The target is hydrogenase maturation factor HybG from Haemophilus influenzae.

Target sequence: MFRRSGQIVKIDENSLQLTTVDVCGVQREVNISLICTGNPADLLGKWVLVHVGFAMSVIDEDEAKKTQEALITMSQLEHEVGDFLGLNQK

Starting minibinder sequence: PSVAALIRRARRLIRRVERHNRRKGMSEAEIRRNVAGQYEILRTFAASGSPADLEELIAALQRLL

Backbone model:
Amino acid sequence: MFRRSGQIVKIDENSLQLTTVDVCGVQREVNISLICTGNPADLLGKWVLVHVGFAMSVIDEDEAKKTQEALITMSQLEHEVGDFLGLNQK
Amino acid sequence: PSVAALIRRARRLIRRVERHNRRKGMSEAEIRRNVAGQYEILRTFAASGSPADLEELIAALQRLL
Repeated sequence: MFRRSGQIVKIDENSLQLTTVDVCGVQREVNISLICTGNPADLLGKWVLVHVGFAMSVIDEDEAKKTQEALITMSQLEHEVGDFLGLNQK
Repeated sequence: PSVAALIRRARRLIRRVERHNRRKGMSEAEIRRNVAGQYEILRTFAASGSPADLEELIAALQRLL
């Protein structure tokens, strides 16, 4: 199962449990309770694997980019398959 | 292991992480927020009944120790 990668772009001053993560251009609030070991501000700019609104692990930028490339490739494959099946089902 | 056994193991780990963070001097307010967030994750994964997700949660909690 593929996990989406995202970058922590904002620390919520009112809640240390939630941060804003940019996931493929969509910003969402993400629970950081599995990766926060001290000051949440130290996580700003870090890349994380996100599952159902939770940051599961911190990853480096190269790994995050590879994850995003894999998702783009899978989306392109799904589009090509869908076009083929739609043509065959007409 | 059964989904029930994985849930119990994750609950024990959340308590161990709580004690660990307290020993390291984390504030009670931050500990409470982390514990609440970790229980939300456990609730979500328990509802799905996915052993793989529960094992990933267990591994993530172990990394905090």

All structures and outcomes here come from computational prediction, and none has been confirmed by experiment.

Design 1 makes four mutations in the starting binder, the initial baseline: K24S, I41V, F45W and A60W. K24, in helix 1, has no consistent target contact. In helix 2, I41 rests against target L34 and F54, and F45 against target H51, V52 and M56. A60, in helix 3, touches target L34. The combination scores below the baseline and is dropped. It cannot be placed reliably on the target. Two tryptophans may crowd the interface, but no single mutation can be blamed.

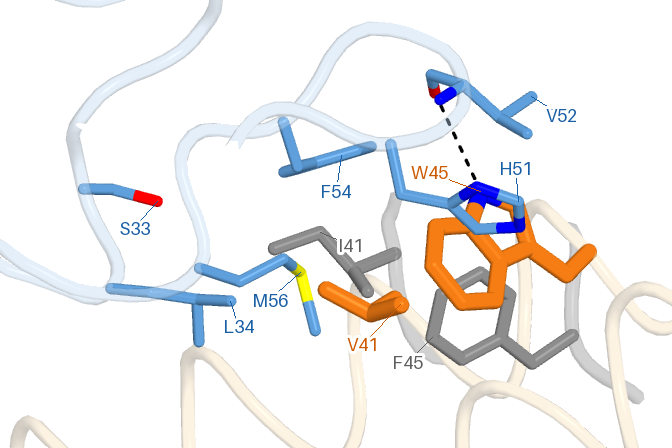
F45W and I41V near target L34, H51, V52, F54 and M56, with old side chains in gray, new ones in orange and target residues in blue. Each close-up shows one of several predicted models, with close polar atoms joined by dashes; some don't hold up in repeat predictions, and the text doesn't count them.

Design 2 tries I41M alone, replacing the isoleucine that meets target L34 and F54. The mutation is predicted to weaken binding, and I41 stays. The position of the binder becomes uncertain. Methionine is also hydrophobic, so the difficulty may lie in fitting a longer, more flexible side chain here.

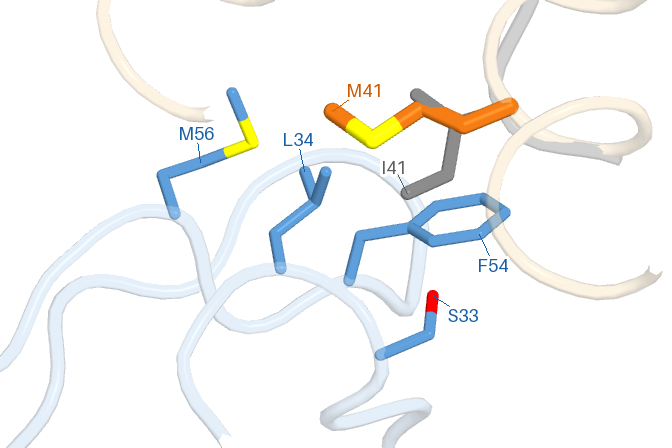
I41M beside target S33, L34, F54 and M56.

Design 3 combines R33Y, D53E, L57Y and L61R. R33, in helix 2, lies against target L16. In helix 3, D53 forms a salt bridge with target R3 and a hydrogen bond with target H51, while L57 and L61 both contact target L34. This design scores far below the baseline and is set aside. No dependable binding arrangement emerges. Added bulk and charge around a target leucine could be costly, though the four effects cannot be separated.

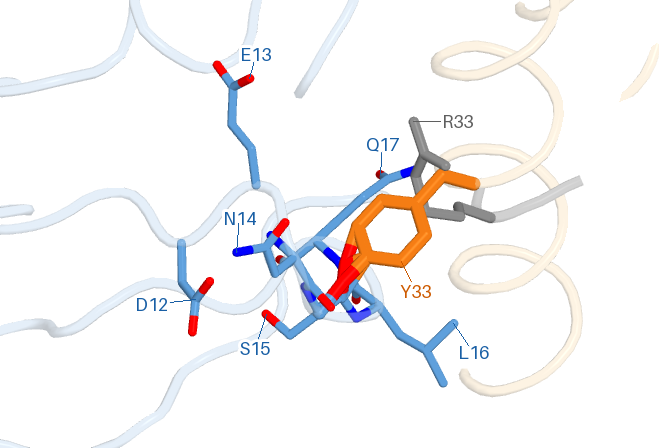
R33Y alongside the target stretch from D12 to Q17.

Design 4 shortens an acidic side chain in helix 3 with E56D. The glutamate makes a salt bridge with target R3 and leans on target M56. The variant is predicted to bind better and becomes the baseline. Aspartate keeps the salt bridge and now packs against target R3 in place of M56. With one methylene fewer, it may hold its charge near the arginine while giving up less freedom of movement.

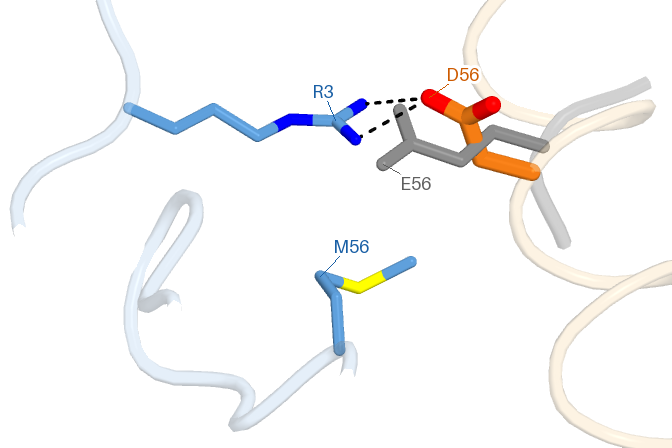
E56D with target R3 and M56.

Design 5 introduces L57V in helix 3, where leucine presses against target L34. A weaker binder is expected, so leucine is retained. Valine only grazes target L34 and M56, and binder D53 loses its packing against target H51. In this baseline, the shorter side chain probably leaves the hydrophobic contact looser.

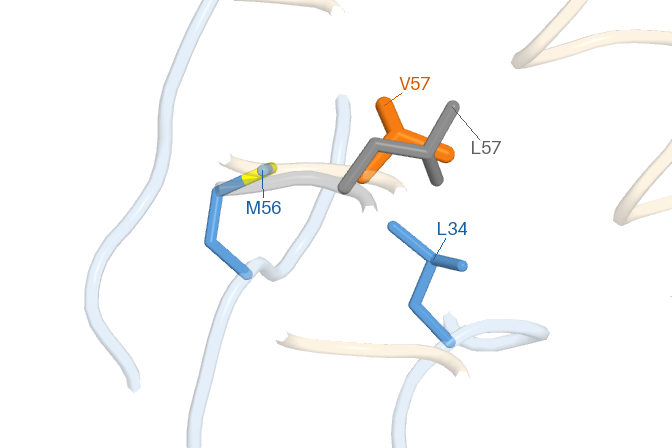
L57V next to target L34 and M56.

Design 6 tests R33F, at the helix 2 arginine that lies on target L16. It is predicted to be very harmful and is not kept. Phenylalanine still contacts target L16, while farther away binder D53 stops packing against target H51. These modest differences do not explain so large a drop.

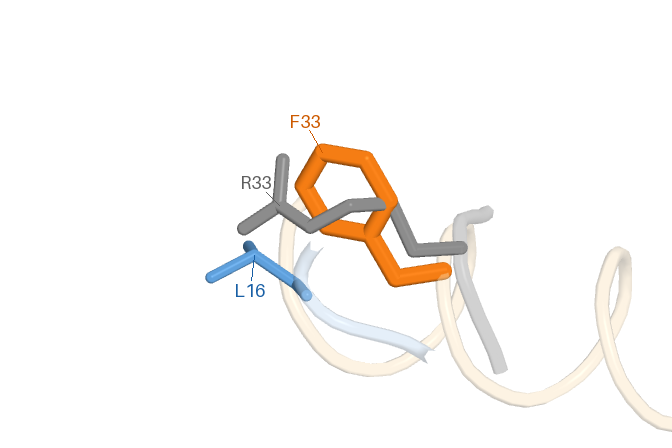
R33F and target L16.

Design 7 exchanges one positive residue for another with K24R. In the current baseline, this helix 1 lysine hydrogen-bonds to the backbone of target T37. The two designs score about level, and the baseline is unchanged. Arginine makes the same bond, which suggests that either long, flexible donor can serve.

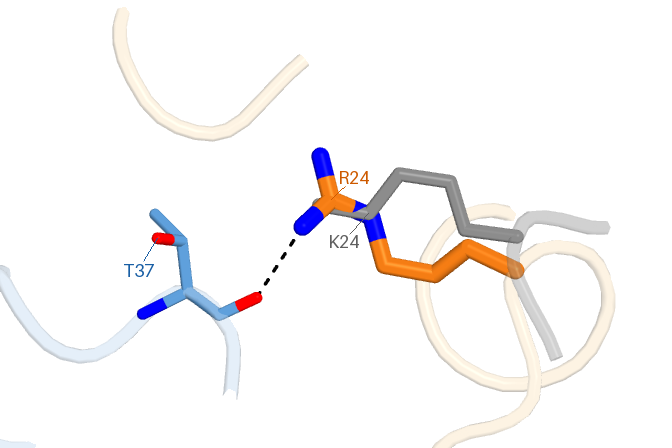
K24R with target T37.

Design 8 carries L57E, putting glutamate in place of the helix 3 leucine that rests on target L34. It is expected to be a much weaker binder, and the baseline keeps its leucine. The prediction does not settle on a position for the binder. A likely reason is that the mutation both removes a hydrophobic contact and pushes a negative charge toward a nonpolar side chain that cannot compensate for it.

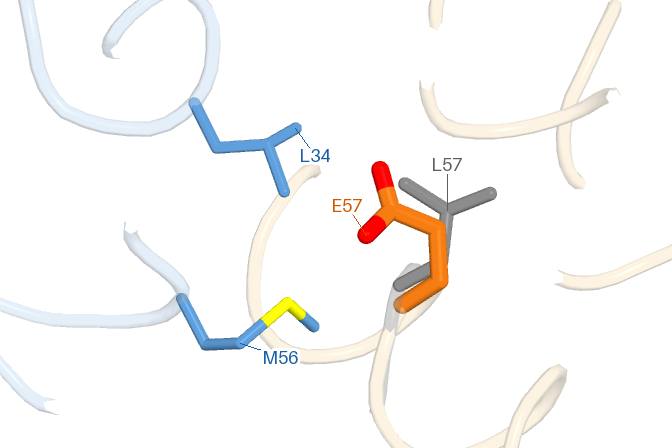
L57E laid onto the baseline's pose, near target L34 and M56.

Design 9 makes A36L, enlarging a helix 2 alanine that has no regular contact with the target. The mutation is predicted to be harmless but brings no gain, so alanine remains. Leucine just brushes target Q17, probably burying too little surface to matter.

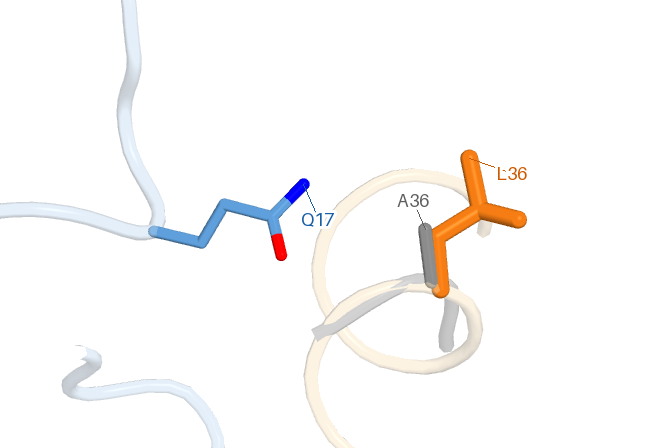
A36L near target Q17.

Design 10 places a charge in helix 3 with A60D, where alanine sits against target L34. The variant is predicted to bind much worse and is discarded. Its placement on the target is unreliable, so the reason has to be inferred from the baseline: a carboxylate beside that leucine would likely shed water without gaining a polar partner. Aspartate is also a poorer helix former than alanine, which may add to the cost.

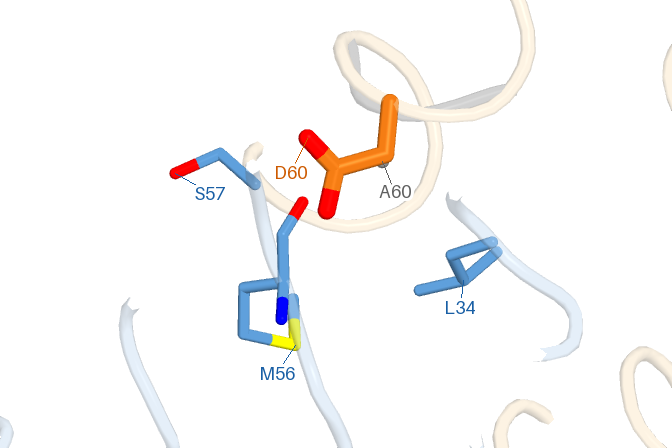
A60D laid onto the baseline's pose, with target L34, M56 and S57.

Design 11 brings together E30D, D53N, L61I and L64Y. E30, in helix 2, touches target L16. D53 has its salt bridge to target R3 and both hydrogen-bonds to and rests against target H51. Near the end of helix 3, L61 contacts target L34, and L64 contacts target L34 and I35. The set scores below the baseline, and none of it is carried forward. D30 has no lasting target contact, N53 loses the salt bridge and only skims target H51, and I61 hardly reaches target L34. Y64 lies against target L34, C36 and T37 and hydrogen-bonds to the backbone of C36.

Elsewhere in this design, binder R33 gains contact with target N14, and binder N34 bonds to the backbone of target S33 and C36, but binder F45 and R63 both let go of target M56. The losses around target R3, H51 and M56 may outweigh the new bonds, although the share of each mutation is unknown.

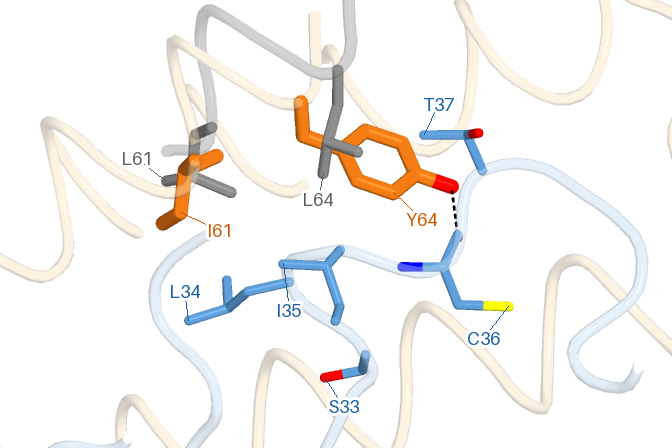
L64Y and L61I beside the target loop from S33 to T37.

Design 12 changes one helix 2 residue with F45Q. In the baseline, the phenylalanine ring sits among target H51, V52, F54 and M56. The mutation is predicted to weaken binding greatly, so F45 is kept. No trustworthy model of the complex results. The patch is largely nonpolar, and a flexible, polar amide is probably a poor substitute for the broad aromatic face that covers it.

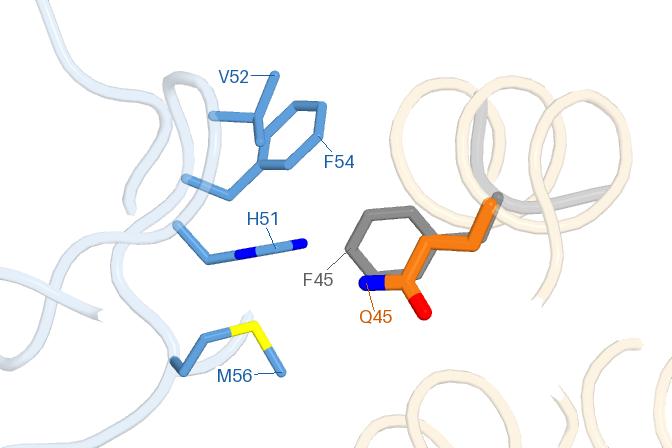
F45Q with target H51, V52, F54 and M56.

Design 13 tries E30F, at the helix 2 glutamate that lies against target L16. This mutation is predicted to be helpful and joins E56D in the new baseline. The phenylalanine contacts target C36 instead of L16. Binder M26, in the loop before helix 2, now meets target G38, and binder N34 gains a hydrogen bond to the backbone of target S33. A nonpolar ring suits the cysteine side chain, and it may help this end of the binder settle against the target loop.

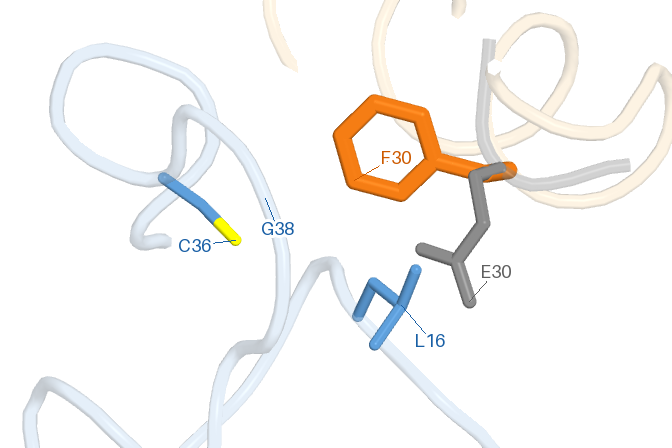
E30F with target L16, C36 and G38.

Design 14 applies L64Q near the end of helix 3, where leucine touches target L34. The variant is predicted to bind worse and is not adopted. Glutamine hydrogen-bonds to the backbone of target S33 and L34 and rests on target T37, while binder N34 loses its own bond to the S33 backbone. Hydrogen bonds at an interface largely replace bonds to water, so the new ones may not repay the loss of leucine against leucine.

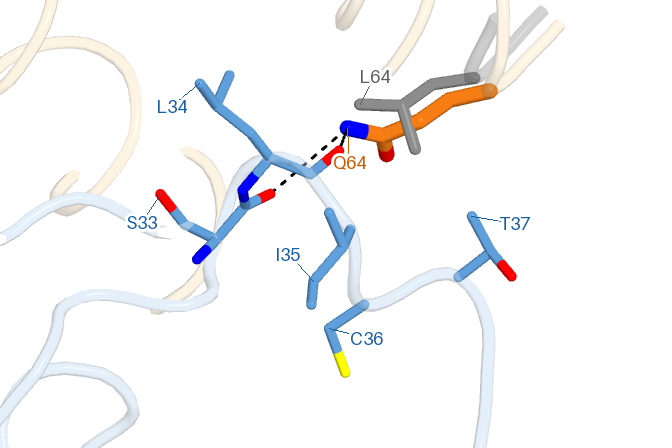
L64Q alongside target S33, L34, I35, C36 and T37.

Design 15 combines K24R, R33F, N34M and I41A. K24 hydrogen-bonds to the backbone of target T37, and N34 to the backbone of target S33. R33 by now only skims the target stretch from N14 to Q17, and I41 contacts target N31, L34 and F54. Together the mutations score above the baseline, and all four are carried forward. R24 keeps the bond to target T37. F33 lies against target L16 and Q17 and makes a backbone hydrogen bond with Q17. M34 reaches target L16, Q17, S33 and C36, while A41 still touches target L34 and F54. Binder E40 comes to rest on target F54, binder G37 and E40 lose their hydrogen bonds to target N31, and binder A60 leaves target L34.

One reading is that methionine fills the space between two target loops while the small alanine lets helix 2 sit differently, but no mutation can be credited individually. R33F alone is predicted to be very harmful in design 6, so its effect seems to depend on its neighbours, which now include binder F30 and M34.

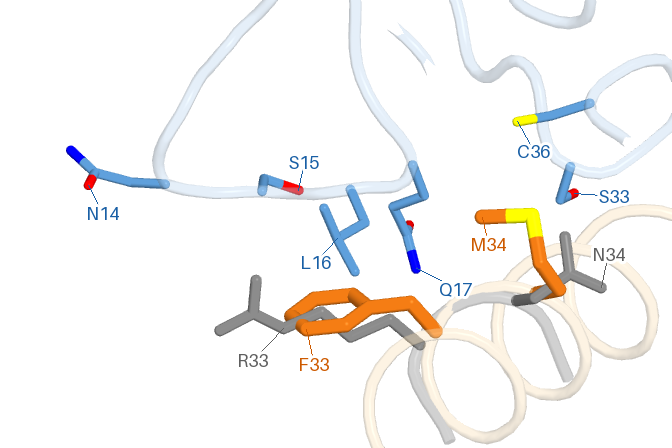
R33F and N34M with target N14 to Q17, S33 and C36.

Design 16 makes S48R, at a helix 2 serine with no persistent target contact. It is expected to be a weaker binder, and serine stays. Arginine reaches target V52. At the other end of the helix, binder F30 trades target G38 for L16, and binder M34 loses target Q17. The added contact may come at the price of a shift in the helix, though the cause is not clear from these changes.

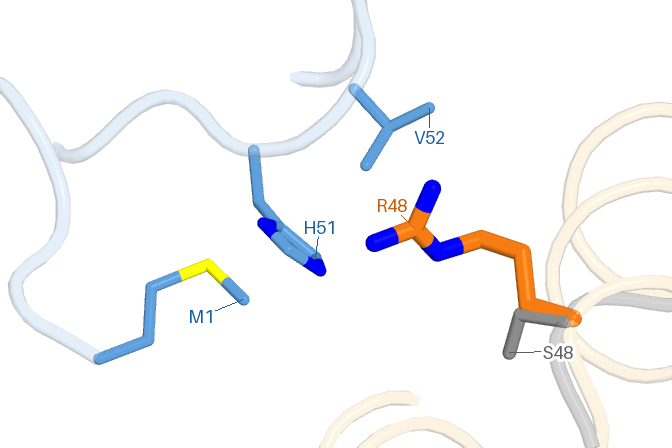
S48R near target M1, H51 and V52.

Design 17 returns to L64Q in the current baseline, where the leucine contacts both target L34 and I35. It scores far below the baseline, which retains L64. Glutamine again bonds to the backbone of target S33 and L34, and it stays in contact with L34 but not I35. Binder F30 moves off target G38 and onto target L16 and P40, and binder M34 parts from target Q17. Both tests suggest that nonpolar packing is worth more here than extra hydrogen bonds. The larger penalty this time may reflect the wider contact that leucine has to give up.

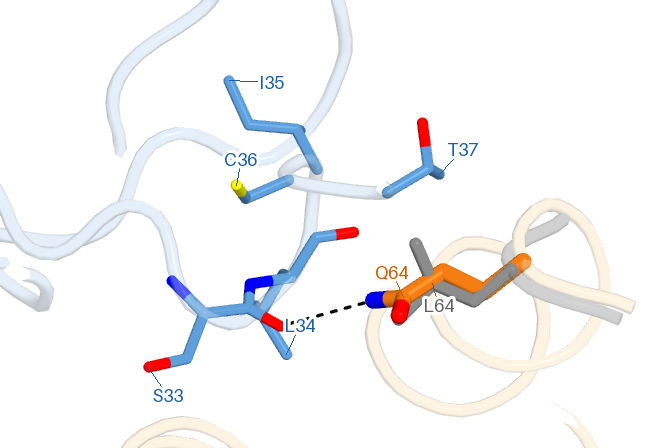
L64Q next to the target loop from S33 to T37.

Design 18 revisits L57V, with the leucine still lying against target L34. Predicted binding is essentially unchanged, and the baseline stands. This time valine keeps a full contact with target L34, and binder L61 also comes against that residue. The same mutation is predicted to be harmful in design 5, where valine only grazes the target. The mutations adopted since then may have seated helix 3 so that a shorter hydrophobic side chain is enough.

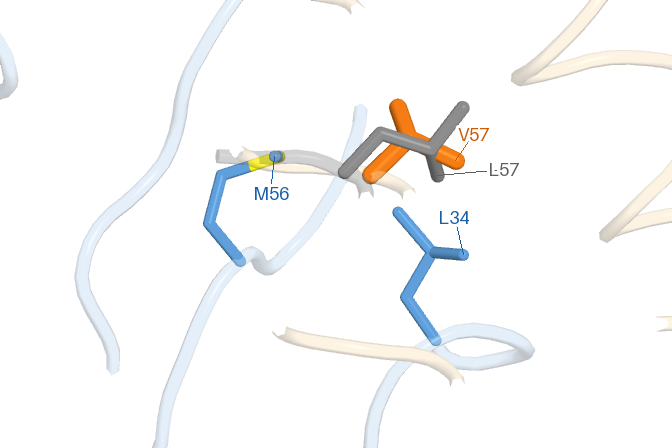
L57V with target L34 and M56.

Design 19 removes a side chain with F33G. The phenylalanine rests on target L16 and Q17 and has a backbone hydrogen bond with Q17. The mutation is predicted to be harmless, with no gain, so the baseline keeps F33. Glycine makes only faint contact with target L16 and S33, and binder M34 no longer meets target Q17. The ring apparently adds little despite its contacts, which suggests that the gain in design 15 owes more to the mutations that accompany it.

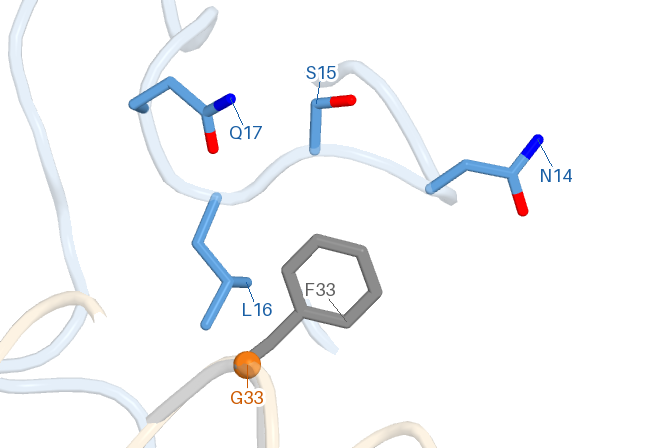
F33G beside target N14, S15, L16 and Q17.

The best design overall is design 15, which differs from the starting binder by K24R, E30F, R33F, N34M, I41A and E56D. It scores far above the start, and its interface is predicted with confidence.

Final minibinder sequence: PSVAALIRRARRLIRRVERHNRRRGMSEAFIRFMVAGQYEALRTFAASGSPADLEDLIAALQRLL

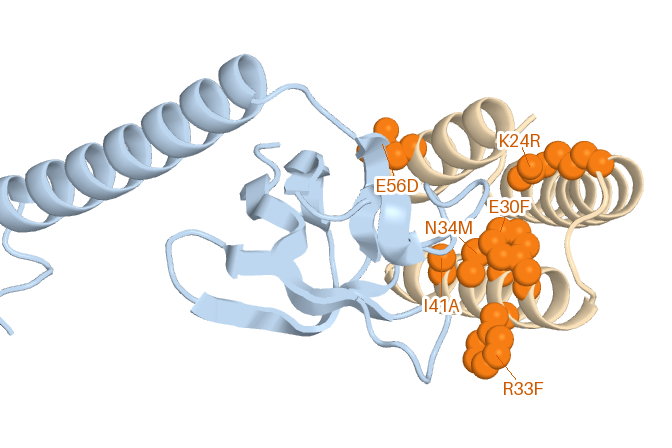
The final complex, with the target in pale blue, the binder in pale orange and the side chains that differ from the start as orange spheres.

The predictions favor a binder that covers target L34 and the patch of target H51, V52, F54 and M56 with nonpolar side chains from helices 2 and 3. On the binder, that means phenylalanine at 45, leucine at 64 and an aliphatic residue at 57, where leucine serves throughout and valine is tolerated in only one of the two backgrounds tested. Position 41 holds alanine in the best design, though that change is never tested alone, and methionine there is disfavored. Toward the start of helix 2, the predictions favor phenylalanine at 30 against target C36 to G38. Methionine at 34, spanning target L16, Q17, S33 and C36, belongs to a favorable combination.

Polar contacts surround this nonpolar centre in the modelled complex. Aspartates at binder positions 53 and 56 pair with target R3, and at 56 aspartate is preferred to glutamate. Binder G37 and Q38 hydrogen-bond to target S33, and binder R63 to the backbone of target M56, although no mutation tests their worth. Lysine or arginine at 24 can supply the bond to target T37. Position 36 appears to matter little, as does the side chain at 33 once the other mutations are in place.

The predictions argue most strongly against acidic residues at binder positions 57 and 60, next to target L34, and against glutamine in place of F45 or L64, even where it adds hydrogen bonds. Arginine at 48 is also disfavored. Changes at 33 and 57 are best judged in the design that will carry them, since their predicted effects shift with the surrounding sequence.